A binder for the 50S ribosomal protein L29 of Gordonia faces a chemically mixed site. The target's helices present leucine, alanine and methionine among charged and polar side chains, so the problem is to cover nonpolar surface without stranding polar groups away from water or a partner. All structures and binding effects described here are inferred by computation, and none is an experimental observation.

Target sequence: MATKPQNVRSGVAGPANVSRPDRAELMSRAQSLLAQLTEIEERLQVAQKDGGLSGKAKVSDLTAKRDSVLRTLAALEKAKRALEPA

Starting binder, a 93-residue minibinder: NARKRRRIRELRRKIRRNKQTIKDAKIWIPFLKWFLRDSIALARKHGDYSHATIALIKFIKFHIKEAKRYIIELKQAIVDAKEEIAELEAELA

Structure prediction before any mutation:
Amino acid sequence: MATKPQNVRSGVAGPANVSRPDRAELMSRAQSLLAQLTEIEERLQVAQKDGGLSGKAKVSDLTAKRDSVLRTLAALEKAKRALEPA
Amino acid sequence: NARKRRRIRELRRKIRRNKQTIKDAKIWIPFLKWFLRDSIALARKHGDYSHATIALIKFIKFHIKEAKRYIIELKQAIVDAKEEIAELEAELA
């Protein structure tokens, strides 16, 4: 799990992104997950060319990480619904 | 023939995984579209059209486009896998 808060200095000035902890947190997490997905896809391309047992193990590991990131994005949809009034 | 049967099993597993990823995309692509819509709405509400705000919106648009492209790629991979299975099954008959 990516535990470093890559607090994207998101190009939006603080006042424009009104401090709403749940919404701002969801947007920050979504941006971080998309960046992780980009990196995983790049690493998958390298690992697929590598071949051998080491390359196959890397592809399997990276594929599991990609699936985890995608599931986390789907879970953020549920969290988004919690931001809306009943 | 054991090698061919093993390859068929591998291809079937890939098909199942790709189908699951497509099902998940029915959830996370709409989430990304909400993310984009909300980001644009906030920019308009506050009149914030800074380079950083535009860059964020473009970044989200890029990933929605890439997610849709990935789904197309997964569907093609399923078609290709099914064709290879059919060829291998014919060789085993």

The first candidate makes the substitution F59→L in helix 2 of the starting binder, where the phenylalanine rests against target L34 and A35. The predicted annotation for F59→L is affinity-enhancing, and the candidate becomes the current lead. Leucine keeps the contact with L34, while binder Y70 gains a hydrogen bond to target D67 and packing against target L70. The smaller side chain may let the helix settle more favorably.

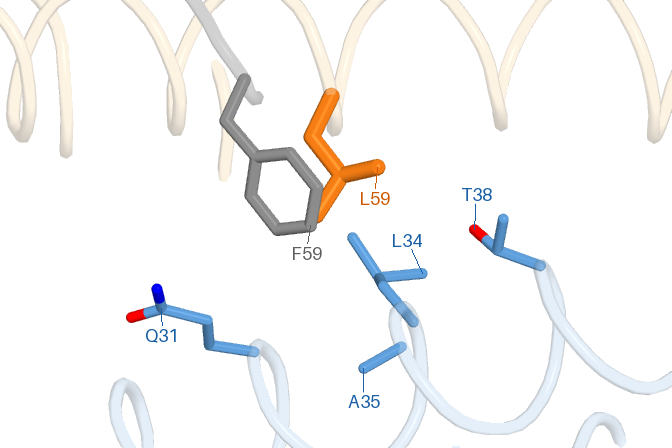
Binder F59→L beside target Q31, L34, A35 and T38, with the old side chain in gray, the new one in orange and target residues in blue. The close-ups each come from a single predicted structure, whose polar contacts are dashed; some don't hold up in repeat predictions, and the text doesn't count them.

F62→H changes a helix 2 residue that has no steady contact with the target. It appears beneficial to predicted binding and is carried forward. The histidine forms a hydrogen bond to target E41, as binder H63 now does too. A polar ring probably suits this carboxylate better than a phenyl ring, which has no comparable donor.

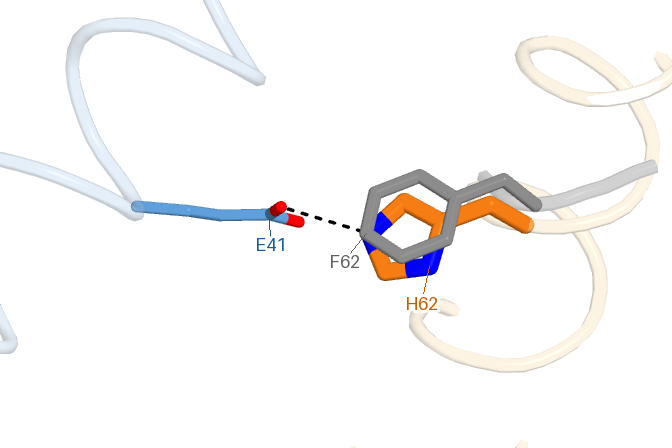
Binder F62→H beside target E41.

In helix 1, F31→L replaces a ring that lies against target A30, L73, L76, E77 and K80. With it introduced, computed affinity falls, and the current lead stands. Leucine still meets L76, E77 and K80 but loses A30 and L73. It is hydrophobic, but seemingly too short to bridge the target's helices.

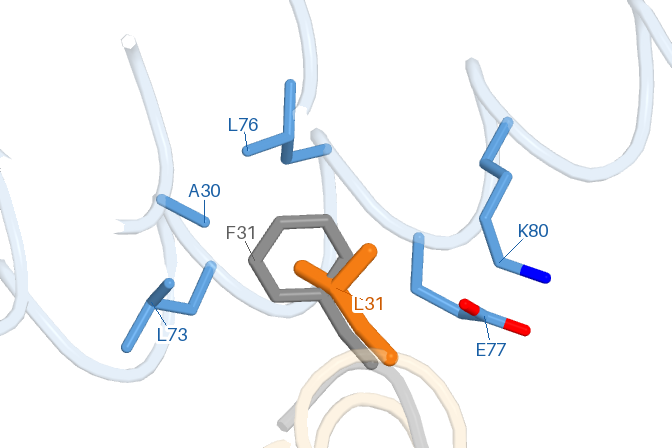
Binder F31→L among target A30, L73, L76, E77 and K80, with the old binder laid onto the new pose.

One turn along, F35→I alters a side chain that covers target M27, A30, Q31 and L34. The modelled effect is affinity-reducing, so F35 stays. Isoleucine reaches only M27, and binder L42 and I60 lose their contacts as well. A compact, β-branched side chain probably cannot span the patch as the ring does.

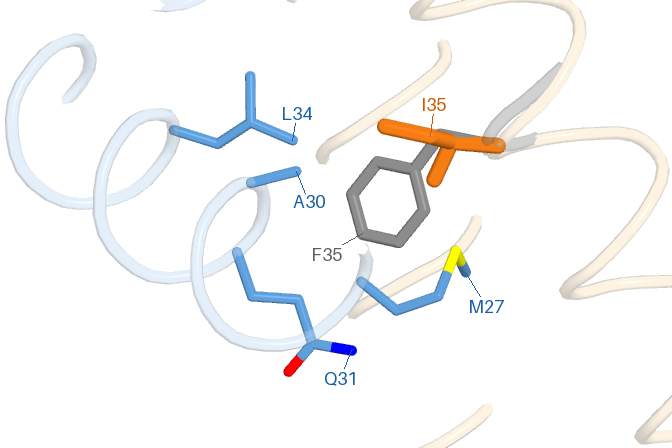
Binder F35→I beside target M27, A30, Q31 and L34.

F31→K puts a charge in place of the ring that touches target A30, L73, L76, E77 and K80. It appears strongly detrimental to predicted binding and is not kept. The complex cannot be modelled with confidence, so no new contacts can be assigned. The cost of burying an ammonium group among nonpolar residues is a plausible cause.

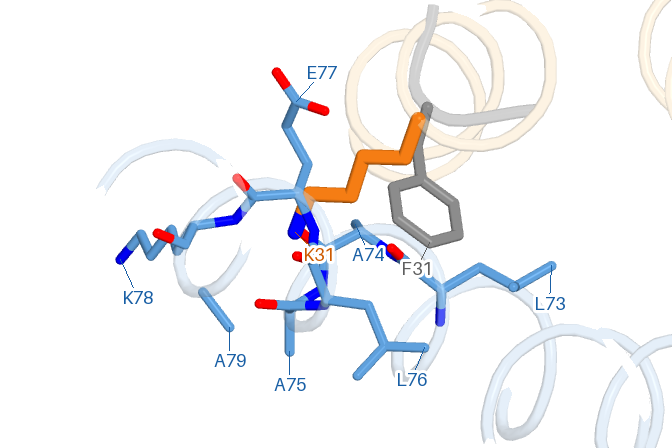
Binder F31→K laid onto the earlier design's pose, near target residues L73 through A79.

H63→V removes a helix 2 imidazole that packs against target L34, L37 and T38 and hydrogen-bonds to T38, E41 and the backbone of L34. With valine in place, expected affinity falls sharply, and H63 is retained. Valine still touches L34 and L37, but the hydrogen bonds are gone. Nonpolar packing alone seems insufficient where the target's leucines give way to polar residues.

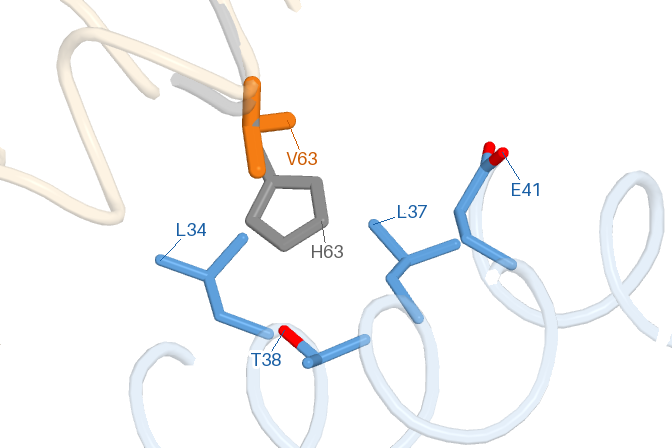
Binder H63→V beside target L34, L37, T38 and E41.

K4→R lies near the start of helix 1, where the lysine makes no consistent target contact. The prediction is roughly affinity-neutral, and the current lead is unchanged. Arginine finds no steady partner either, as might be expected of a like-for-like charge away from the interface. Binder L42 loses its contact with target M27, at no evident cost.

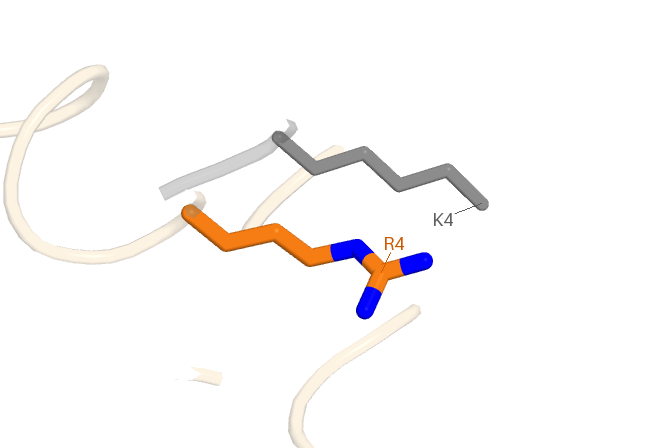
Binder K4→R, with no target residue close enough to be drawn.

W34→Q exchanges a helix 1 tryptophan that leans on target K80 for a smaller, polar residue. It appears highly detrimental to modelled binding and is set aside. Glutamine holds no steady contact. Although binder D24 picks up target A74, binder F31 and L32 both lose target L73, and binder L42 loses target M27. The indole may help seat the surrounding helix.

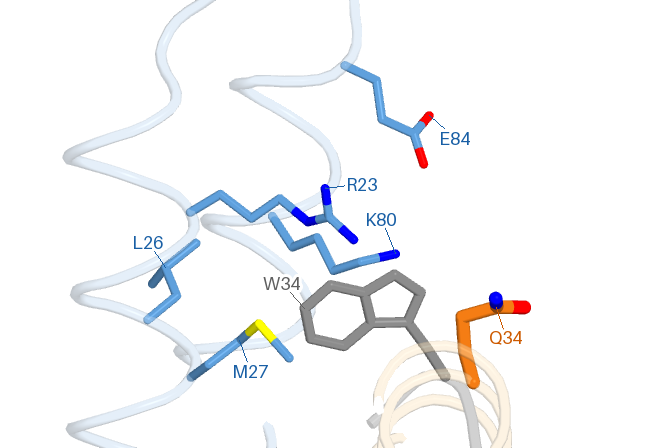
Binder W34→Q near target R23, L26, M27, K80 and E84.

W34→A trims the same neighbor of target K80 to a methyl group. Predicted affinity again drops steeply, so W34 remains. Alanine has no steady contact, and packing is lost at binder L32, L42 and I60. Since a polar and a small nonpolar replacement both fare badly, the large ring itself probably matters, more than its contact with K80 would suggest.

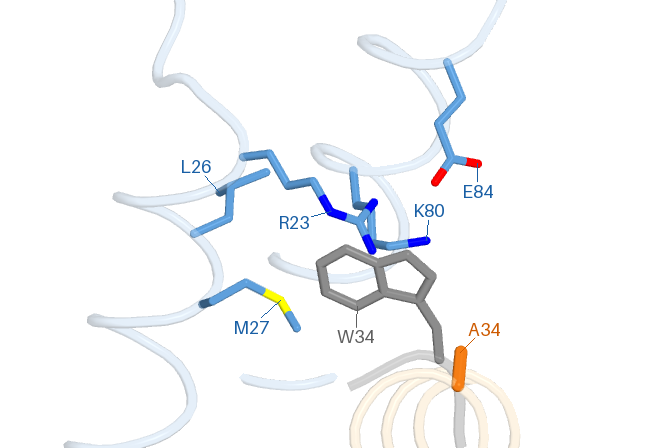
Binder W34→A near target R23, L26, M27, K80 and E84.

L42→I moves the branch point of a helix 1 side chain that touches target M27. The computed annotation is affinity-neutral, and the current lead keeps leucine. Isoleucine makes the same contact, which suggests that either shape serves here.

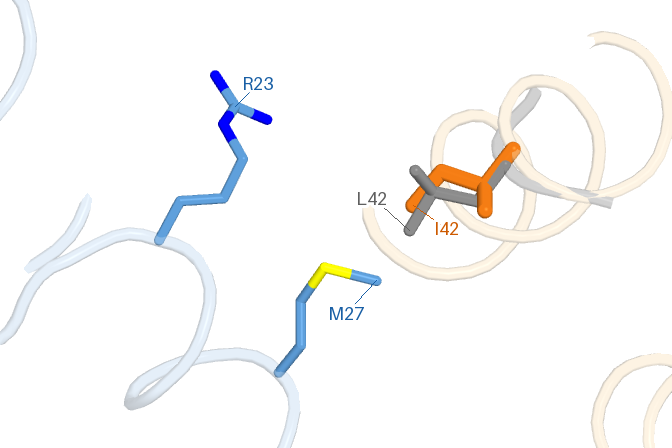
Binder L42→I beside target R23 and M27.

F31→M puts a flexible thioether where the ring meets target A30, L73, L76, E77 and K80. It appears detrimental to predicted binding and is dropped. Like leucine, methionine holds L76, E77 and K80 but misses A30 and L73, and binder L59 also slips off target L34. Taken together, the variants at this position point to a need for the ring's breadth as well as its nonpolar character.

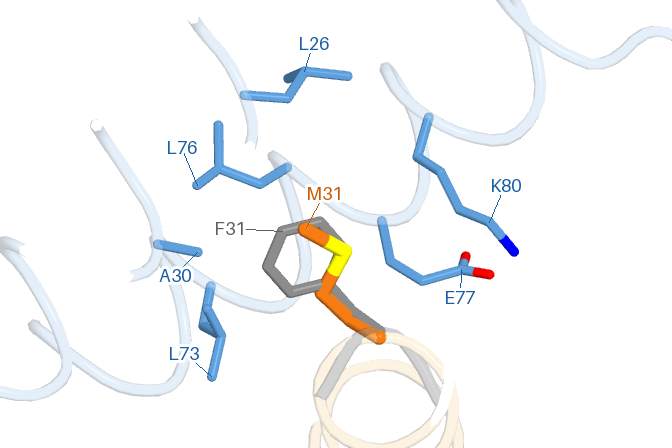
Binder F31→M among target L26, A30, L73, L76, E77 and K80, with the old binder laid onto the new pose.

H63→T substitutes a short alcohol for the histidine that engages target L34, L37, T38 and E41. With threonine introduced, modelled affinity falls, and the current lead stands. Threonine touches only L34, and binder H62 loses its hydrogen bond to E41. Binder Y70 switches its hydrogen bond from target D67 to target R66. Like valine, threonine probably lacks the reach and geometry to stand in for the imidazole, despite its hydroxyl.

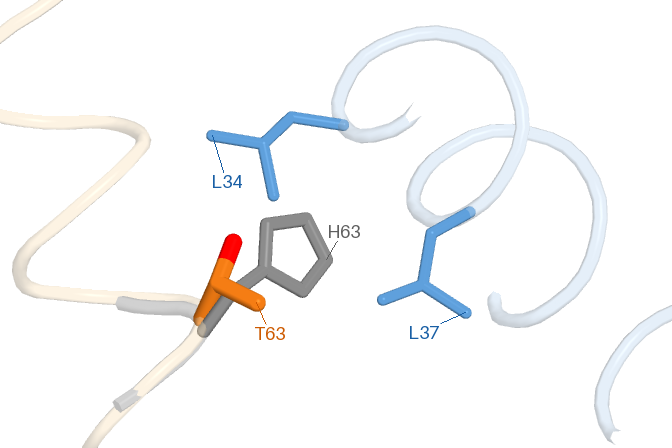
Binder H63→T beside target L34 and L37, with the old binder laid onto the new pose.

W28→A removes a helix 1 indole that lies across target L70, L73 and A74. The predicted effect is strongly affinity-enhancing, and this candidate becomes the current lead. Alanine touches only L73, but binder D24 now packs against target R71, and binder F31 reaches target L26 and makes a backbone hydrogen bond with target E77. In exchange, binder L59 loses target L34, and binder H63 loses its bond to that residue's backbone. The tryptophan may have been acting as a wedge, touching the target while keeping its neighbors from seating fully.

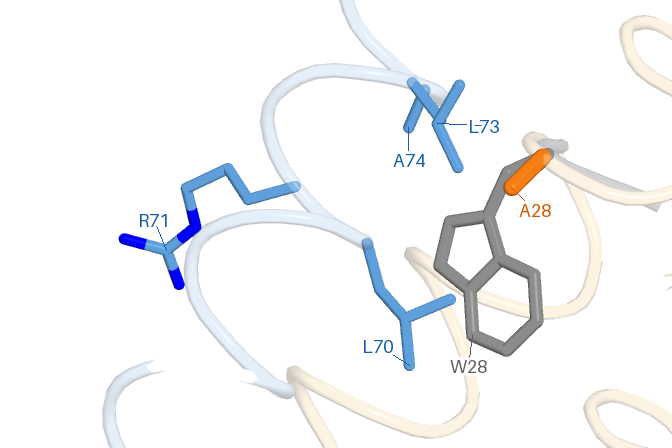
Binder W28→A beside target L70, R71, L73 and A74.

L32→M changes a helix 1 residue that bridges target L34 and L73. It appears inconsequential for computed binding and is not adopted. Methionine keeps only L34 and binder F31 loses target L26, while binder H63 regains its bond to the L34 backbone. These shifts may roughly cancel.

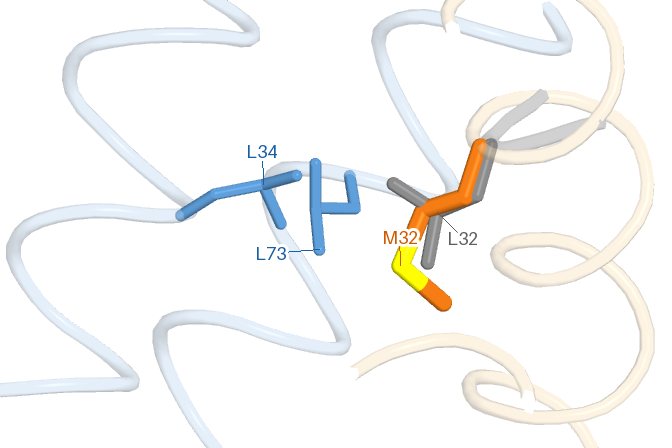
Binder L32→M beside target L34 and L73.

I60→E places a carboxylate in helix 2, where isoleucine packs against target L34. With it introduced, predicted affinity holds about steady, and I60 stays. Glutamate only grazes L34. Binder H63 gains packing against target T38, while binder F31, L42 and L56 lose some of theirs. The contacts do not explain why these losses cost so little.

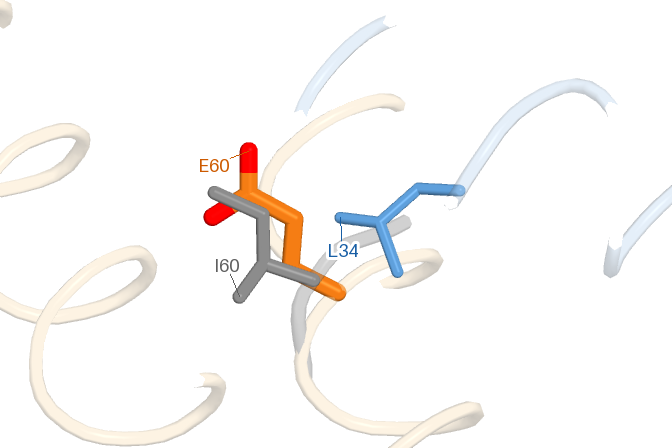
Binder I60→E beside target L34.

L56→H replaces a helix 2 leucine that rests against target Q31. The modelled annotation is affinity-neutral, so the current lead is unchanged. Histidine hydrogen-bonds to Q31, with gains in packing at binder I27 and L59 and losses at binder L32 and L42. Glutamine offers both methylenes and an amide, which may let it accept either kind of partner.

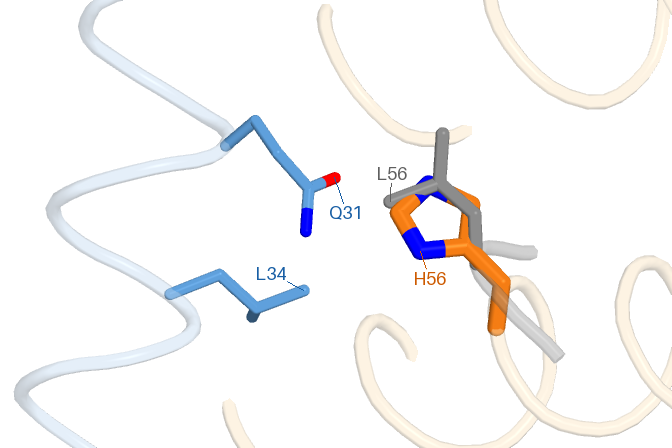
Binder L56→H beside target Q31 and L34.

The best design overall carries F59→L, F62→H and W28→A. It is predicted to bind far better than the starting binder, and its interface is modelled with confidence.

Final sequence: NARKRRRIRELRRKIRRNKQTIKDAKIAIPFLKWFLRDSIALARKHGDYSHATIALIKLIKHHIKEAKRYIIELKQAIVDAKEEIAELEAELA

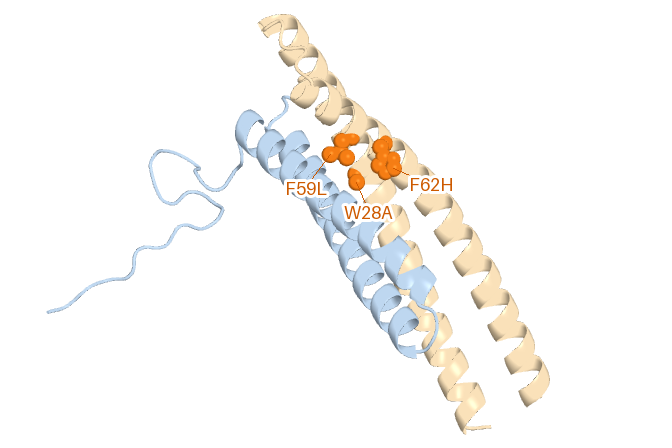
The whole final complex, with the target in pale blue, the binder in pale orange and the side chains that differ from the start as orange spheres.

The predictions favor a binder with aromatic side chains at positions 31, 34 and 35 of helix 1. In the final model, binder F31 bridges from target L26 and A30 to L73, L76, E77 and K80. Binder W34 covers target R23, L26, M27 and K80, and binder F35 spans target M27, A30, Q31 and L34. Every replacement tried at these positions lowers predicted affinity, most severely a lysine at 31 or the loss of the indole at 34. Bulk is not favored everywhere, however: alanine does much better than tryptophan at binder position 28, and leucine does better than phenylalanine at 59.

Around target T38 and E41, the predictions favor side chains that can reach and hydrogen-bond, here binder H62 and H63. Further polar contacts flank the core, with salt bridges from binder D24 and D38 to target R71 and R23, and hydrogen bonds from binder T21 and Y70 to target D67, though no candidate tests these directly. Binder positions 4, 32, 42, 56 and 60 each tolerate the substitution tried, without a clear gain. The changes to avoid, by these predictions, are shrinking or charging the aromatic core, putting a short β-branched residue at binder position 63, and crowding the target helix at binder position 28.